Side-chain changes in a nanobody modelled against an Actinomycetes helix-turn-helix domain-containing protein

Target sequence, possibly a single domain of this helix-turn-helix protein: MVHRVQVRAIDNDERNRLLRIVRRSSGSVVTWRRAQMVLLSAQGMGVPEIAKVTFTSPDRVRDVLHDFNADGFDSLKPKYQAGGHRSSACLSGSRSRRSR

Starting nanobody (VHH) sequence: QVQLQESGGGLVQAGGSLRLSCAASGRTSSLEGTGWFRQAPGKEREFVAAIIYLFGIKKYVDSVKGRFTISRDNSKNTVYLEMNSLKPEDTAVYYCGASSEFSLQLSNENEYDYWGQGTQVTVSS

Backbone model:
Amino acid sequence: MVHRVQVRAIDNDERNRLLRIVRRSSGSVVTWRRAQMVLLSAQGMGVPEIAKVTFTSPDRVRDVLHDFNADGFDSLKPKYQAGGHRSSACLSGSRSRRSR
Amino acid sequence: QVQLQESGGGLVQAGGSLRLSCAASGRTSSLEGTGWFRQAPGKEREFVAAIIYLFGIKKYVDSVKGRFTISRDNSKNTVYLEMNSLKPEDTAVYYCGASSEFSLQLSNENEYDYWGQGTQVTVSS
Repeated sequence: MVHRVQVRAIDNDERNRLLRIVRRSSGSVVTWRRAQMVLLSAQGMGVPEIAKVTFTSPDRVRDVLHDFNADGFDSLKPKYQAGGHRSSACLSGSRSRRSR
Repeated sequence: QVQLQESGGGLVQAGGSLRLSCAASGRTSSLEGTGWFRQAPGKEREFVAAIIYLFGIKKYVDSVKGRFTISRDNSKNTVYLEMNSLKPEDTAVYYCGASSEFSLQLSNENEYDYWGQGTQVTVSS
């Protein structure tokens, strides 16, 4: 049985932030596409349909939604090689920290 | 404020075609979607088609799929409903509505902030 993956509930500030990212084409293409997937899920669209609209795979969509549920908006940014030189300290982003 | 004006209605024989236009004026940059609804005499207003601007997502009621096409011309602030293979049951007053909020639920008339006055479509057998 297919498990339905869905973004967690988001508030109006989060929704508006996602909309600003999606409407702007400045910045990272990766962030832009991830924000599209999250926004569509928050509006009730299922993973297969999101994949079609965003021209990607269902597996890619599921990964993006899981990462957003775990790490919030930090998950939308491109990942760099992991290292101790990142400015994001554990104090402020420990729950959104990614080892990879 | 936004004003909507429908045009393109008229009388057509069954099997014929019509193209409806919904022209928006005023503060149109705030709009996020446009939908077409129709109301036959003595019936409730029913959803026909909608376009969600942000993703270009198009929605249709099942009874018009394959026959009707919704499209948008951004440069003219106009949304079109191209109606082909018209049937007598398509006879109604057609209304366009516009929403200032992003929504995937534009089949729900409560999502619309602005409405036109309607244009009559009559399909004779």

The site was largely helical, with hydrophobic side chains set among polar ones. From the nanobody's CDR1, Glu32 formed a salt bridge with target Arg23. In CDR2, Leu54 rested against target Val22, and Phe55 against target Gln36, Leu39, Leu40 and Val53. In CDR3, Phe102 covered target Leu19, Leu39 and Gln43, while Leu104 met the target's Leu40, Gln43 and loop residue Met45 and made a backbone hydrogen bond to that glutamine.

All structures and effects on binding were computed, and none was measured. Residues are numbered sequentially along each chain, without an antibody scheme. Each candidate carried changes to the best nanobody so far, called the template.

Candidate 1 had valine in place of Leu54 and tyrosine in place of both Glu101 and Phe102, and its modelled interaction was much weaker. It could not be placed reliably on the target. Glu101, in CDR3, had made no stable contact. Valine may have been too short to reach target Val22, or the hydroxyl at position 102 may have suited the target's leucines poorly.

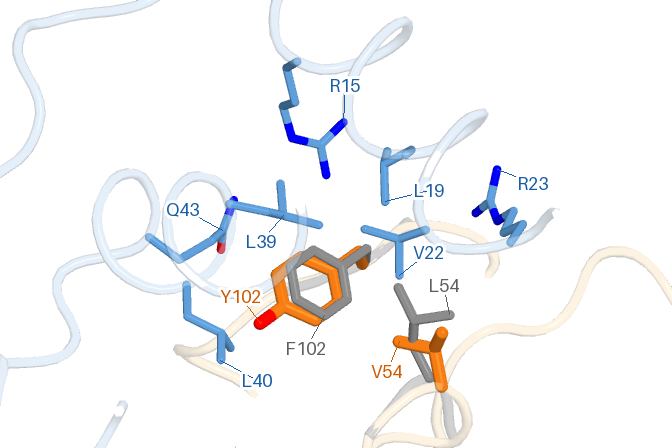
Tyrosine in place of Phe102 and valine in place of Leu54, overlaid on the template's pose, with old side chains gray, new ones orange and target residues, including Leu19, Val22 and Leu39, blue. Each close-up shows one of several predicted models, with close polar atoms joined by dashes; the text follows the consensus of the predictions, so the two can differ.

Lysine in place of Glu32 and aspartate in place of Ser103, in candidate 2, were predicted to impair binding severely. No dependable pose emerged. Lysine would set a positive charge against target Arg23, plausibly turning attraction into repulsion. Aspartate also added a charge where Ser103, in CDR3, had only grazed target Gln43.

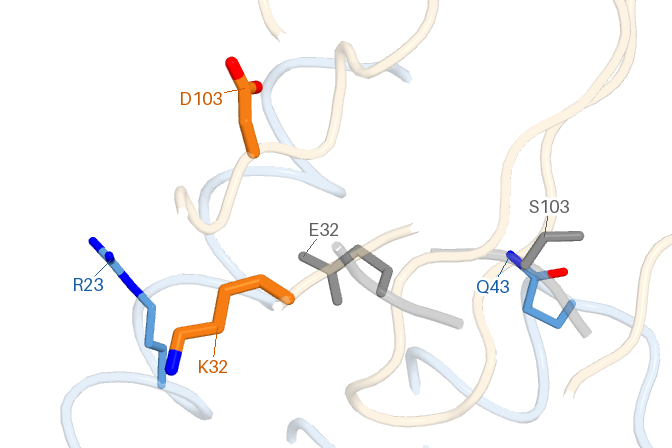
Lysine in place of Glu32 and aspartate in place of Ser103, with target Arg23 and Gln43.

With methionine in place of Glu32 and serine in place of Leu104, candidate 3 had a far weaker modelled interaction. Its orientation was uncertain. Methionine cannot form a salt bridge with target Arg23, and serine offers little nonpolar surface to target Leu40 and Met45, so either loss could have been responsible.

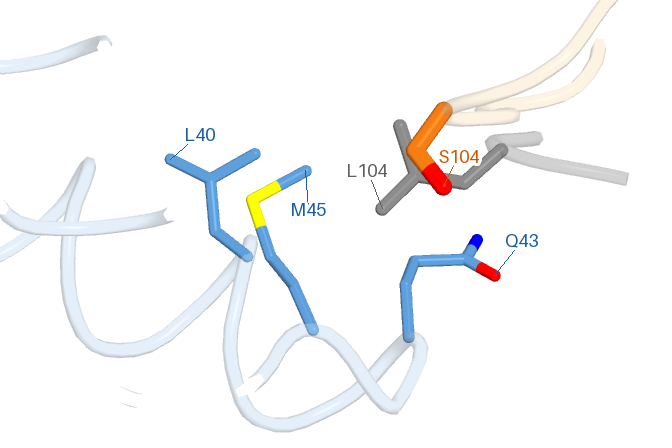
Serine in place of Leu104, with target Leu40, Gln43 and Met45.

Candidate 4 combined tyrosine in place of Phe102, threonine in place of Ser103 and arginine in place of Leu104, and predicted binding was greatly impaired. The complex had no well-defined arrangement. A hydroxyl near target Leu19 and Leu39, or a charge near target Leu40 and Met45, may have been costly to withdraw from water.

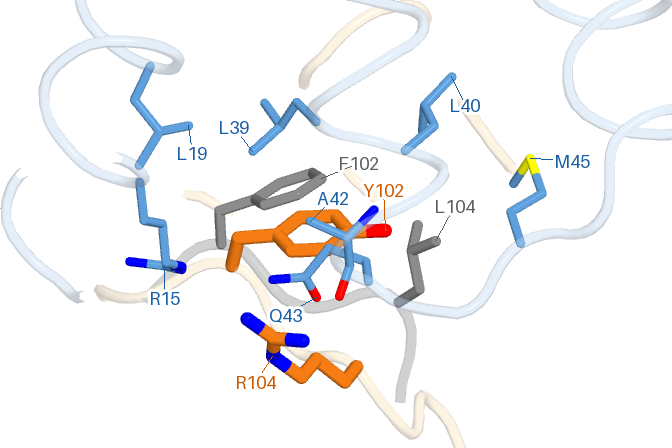
Tyrosine in place of Phe102 and arginine in place of Leu104, overlaid on the template's pose, with target Leu19, Leu39, Leu40, Gln43 and Met45.

In candidate 5, tyrosine in place of Phe55 and valine in place of Ile57 made the modelled interaction much weaker. Both changes were chemically conservative, yet no trustworthy pose remained. Nanobody Phe55 had occupied a mostly hydrophobic patch, whereas Ile57 had only brushed target Leu40, Met45 and Val53. This pointed to the added hydroxyl, without excluding the shorter valine.

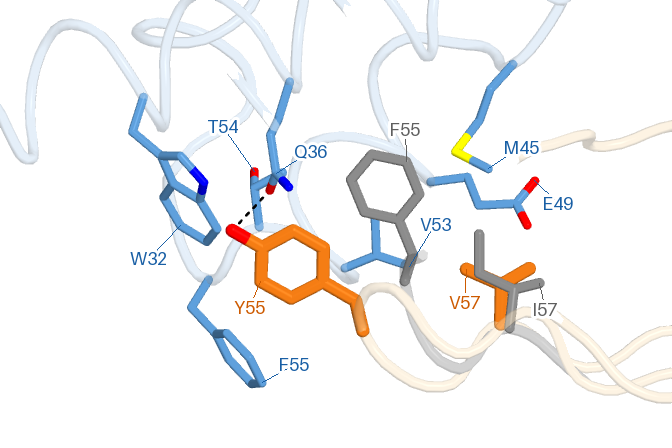
Tyrosine in place of nanobody Phe55 and valine in place of Ile57, with target residues including Gln36, Met45 and Val53.

Candidate 6, with aspartate in place of Ile52 and threonine in place of Ser103, was predicted to improve binding. Position 52, in CDR2, had no lasting target contact before or after, and threonine only skimmed target Gln43, as serine had. Nanobody Leu104 even lost its packing against target Leu40 and Met45, so the contacts did not explain the gain. Both changes entered the template.

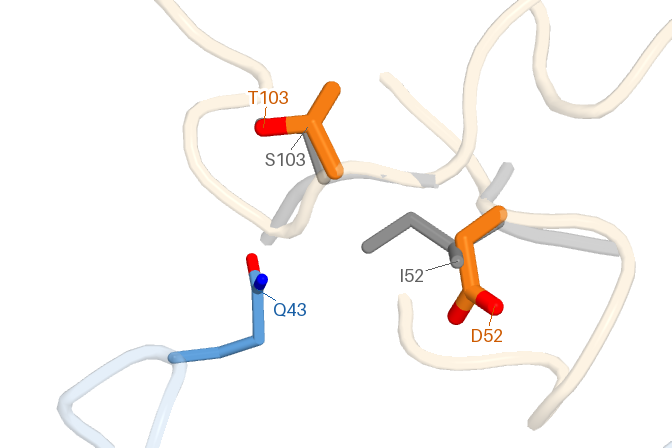
Aspartate in place of Ile52 and threonine in place of Ser103, with target Gln43.

Leucine in place of Ile57 and isoleucine in place of Glu111 left the modelled interaction of candidate 7 about the same. Leucine lay against target Val53 just as its isomer did in the current template, and position 111, in CDR3, found no steady partner with either residue. Nanobody Phe55 lost contact with target Val53. The template was kept.

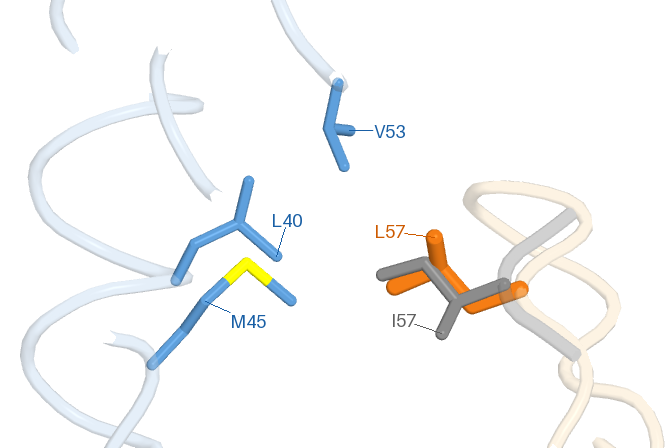
Leucine in place of Ile57, with target Leu40, Met45 and Val53.

Candidate 8 carried alanine in place of Leu54 and arginine in place of Phe55, which together were predicted to impair binding greatly. No reliable placement was found. Alanine removed much of the side chain that had met target Val22, and arginine brought a charge toward target Leu39, Leu40 and Val53. The pair probably dismantled the hydrophobic face of CDR2.

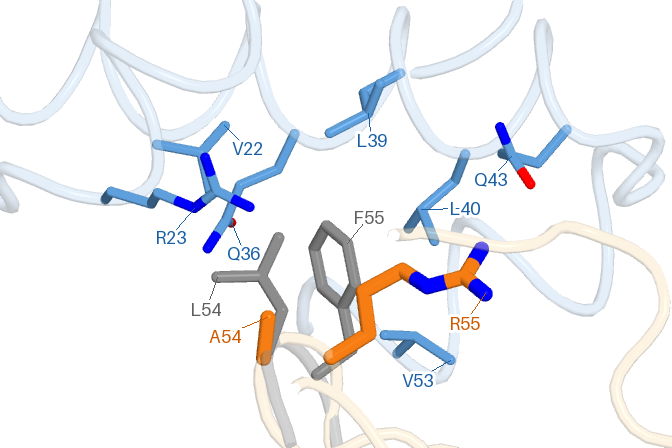
Alanine in place of Leu54 and arginine in place of Phe55, overlaid on the template's pose, with target Val22, Gln36, Leu39 and Leu40.

Candidate 9 had leucine in place of Ile57, tyrosine in place of Glu101 and tryptophan in place of Phe102, and the modelled interaction became stronger. Where glutamate had lacked a stable partner, Tyr101 lay against target Arg15 and hydrogen-bonded to it, a pairing that suits a ring bearing a hydroxyl. Trp102 kept phenylalanine's backbone hydrogen bond to target Arg15 and presented a larger ring to target Leu19, Leu39 and Gln43. Nanobody Thr103 gained a hydrogen bond to that glutamine, and Gln105 one to its backbone. These CDR3 gains apparently outweighed a loosening at target Val53, which Leu57 now only grazed and nanobody Phe55 no longer covered. All three changes were carried forward.

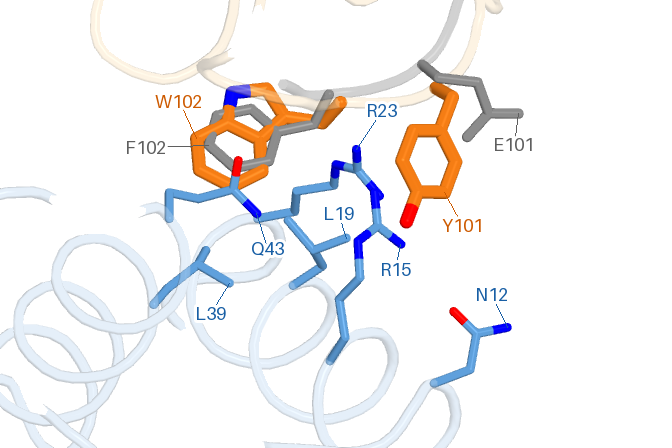
Tyrosine in place of Glu101 and tryptophan in place of Phe102, with target Arg15, Leu19, Leu39 and Gln43.

In candidate 10, isoleucine in place of Leu57 and glutamate in place of Tyr101 weakened the modelled interaction. Isoleucine settled back against target Val53, but position 101 lost its hold on target Arg15. Because Trp102 was still present, tryptophan alone did not account for the preceding gain. The neutral result of candidate 7 suggested that Tyr101 mattered more than Leu57, and the template retained both.

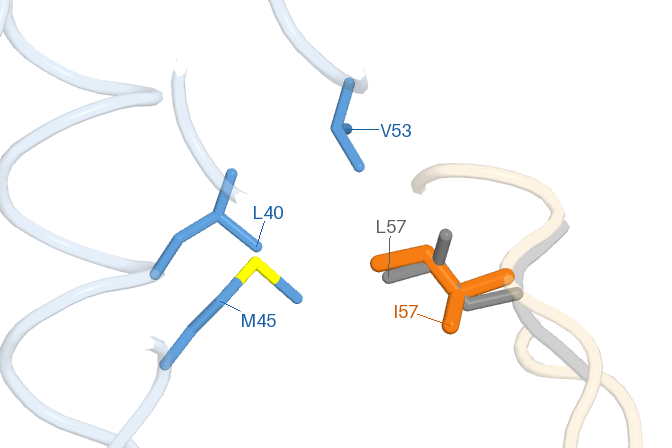
Isoleucine in place of Leu57, with target Leu40, Met45 and Val53.

Isoleucine in place of Tyr101 and serine in place of Leu104, in candidate 11, were predicted to impair binding sharply. The pose became uncertain. Isoleucine has neither the ring nor the hydroxyl that had engaged target Arg15. Serine could in principle keep the backbone hydrogen bond to target Gln43, but would probably lose leucine's packing there.

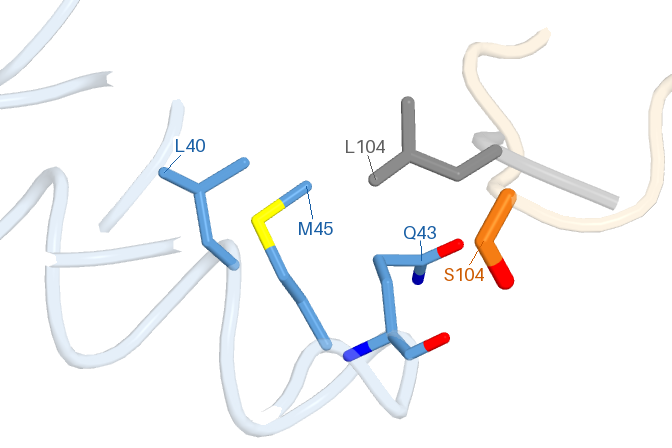
Serine in place of Leu104, overlaid on the template's pose, with target Leu40, Gln43 and Met45.

With tryptophan in place of Phe55 and alanine in place of Thr103, the modelled interaction of candidate 12 was much weaker. Tryptophan reached target Val22 and Leu39 as well as Gln36 and Leu40, and alanine bonded to target Gln43 through the backbone. However, nanobody Tyr101 lost its hydrogen bond to target Arg15, and Leu104 left target Gln43 for Ile10 and Arg15, while nanobody Leu57 met target Met45. The bulkier ring or the smaller residue at 103 may have displaced CDR3, at a cost that the new packing did not repay.

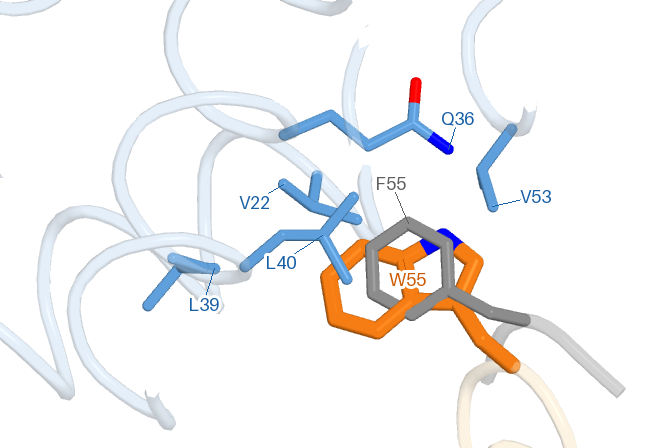
Tryptophan in place of Phe55, with target Val22, Gln36, Leu39, Leu40 and Val53.

Candidate 13 brought together tyrosine in place of Phe55, aspartate in place of Leu104 and tyrosine in place of Gln105, and was predicted to impair binding heavily. It yielded no credible pose. A hydroxyl again approached the patch around target Leu40, while the CDR3 changes may have disturbed both packing and hydrogen bonding at target Gln43.

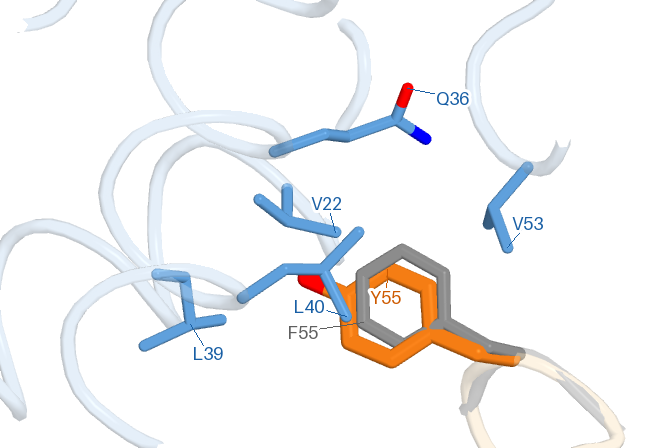
Tyrosine in place of Phe55, overlaid on the template's pose, with target Gln36, Leu39 and Leu40.

Phenylalanine in place of Leu54 and leucine in place of Gln105 gave candidate 14 a far weaker modelled interaction. Its position on the target was unresolved. The ring may have crowded target Val22, and a leucine side chain cannot reproduce glutamine's hydrogen bond to the backbone of target Gln43.

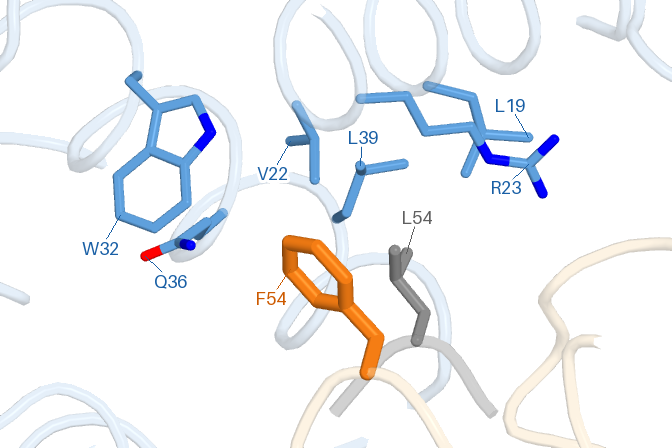
Phenylalanine in place of Leu54, with target residues including Leu19, Val22 and Arg23.

Candidate 15 had proline in place of Lys58 and isoleucine in place of Glu111, and the modelled interaction grew stronger. Neither position held a stable target contact before or after, so contacts offered no explanation. Proline restricts the backbone and might have steadied CDR2, but its effect was not separated from that of Ile111. This candidate became the template.

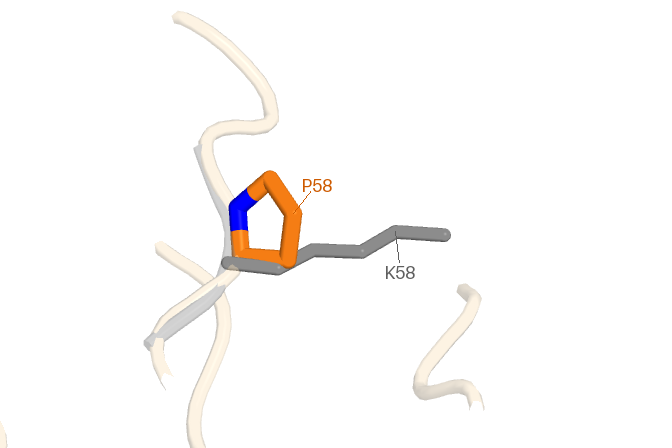
Proline in place of Lys58, with no target residue near enough to draw.

In candidate 16, phenylalanine in place of Tyr53 and glycine in place of Asn110 left predicted binding essentially unchanged. Neither the CDR2 position nor the CDR3 position engaged the target consistently in either form, which may be why the hydroxyl and amide were dispensable. The changes were not kept.

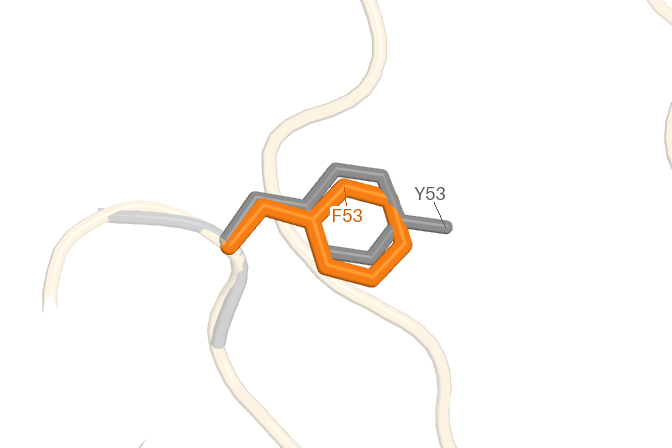
Phenylalanine in place of Tyr53, with no target residue close enough to show.

With asparagine in place of Gly56 and glycine in place of Asn110, candidate 17 had about the same modelled interaction as the template. Position 56, although next to Phe55 in CDR2, made no persistent target contact with either residue, and nor did position 110. The template stayed as it was.

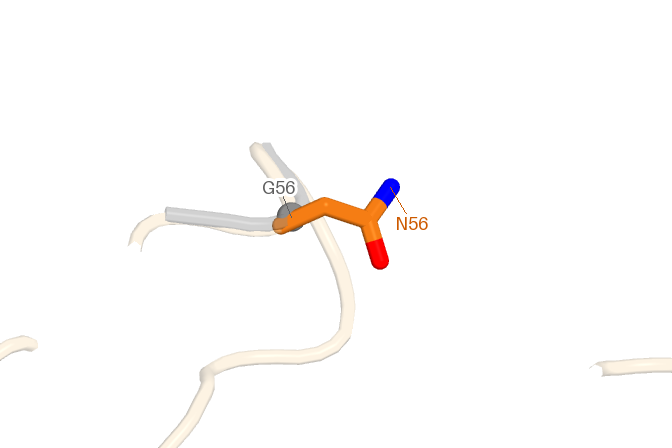
Asparagine in place of Gly56, with no target residue within drawing range.

Candidate 15 was the best design overall, with a confidently modelled interface and much stronger predicted binding than the starting nanobody. It carried aspartate in place of Ile52, leucine in place of Ile57, proline in place of Lys58, tyrosine in place of Glu101, tryptophan in place of Phe102, threonine in place of Ser103 and isoleucine in place of Glu111.

Final nanobody sequence: QVQLQESGGGLVQAGGSLRLSCAASGRTSSLEGTGWFRQAPGKEREFVAAIDYLFGLPKYVDSVKGRFTISRDNSKNTVYLEMNSLKPEDTAVYYCGASSYWTLQLSNENIYDYWGQGTQVTVSS

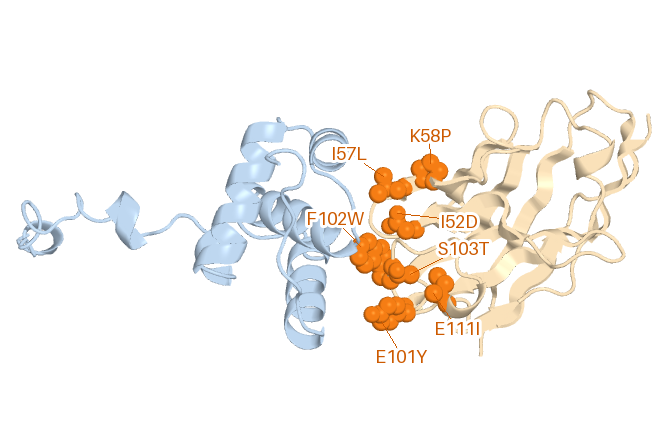
The whole final complex, with the target pale blue, the nanobody pale orange and side chains that differ from the start as orange spheres.

The predictions favored closely fitted hydrophobic side chains supported by polar contacts to target Arg15, Arg23 and Gln43. In CDR1 and CDR2, this meant an acidic Glu32 opposite target Arg23, a medium-sized Leu54 on target Val22, Phe55 on target Gln36 and Leu40, and leucine or isoleucine at position 57 beside target Val53. In CDR3, it meant Tyr101 against target Arg15, a large aromatic such as Trp102 over target Leu19 and Leu39, and Thr103, Leu104 and Gln105 hydrogen-bonded around target Gln43. Asp52, Pro58 and Ile111 accompanied predicted gains without steady contacts, and nanobody positions 53, 56 and 110 tolerated the changes tried.

The predictions disfavored candidates that removed the acid at nanobody position 32, resized Leu54, put tyrosine, tryptophan or arginine at 55, put tyrosine at 102, made 104 polar or charged, or gave up Tyr101 or Gln105. Because every candidate carried several changes, each of these single-position preferences remained an inference.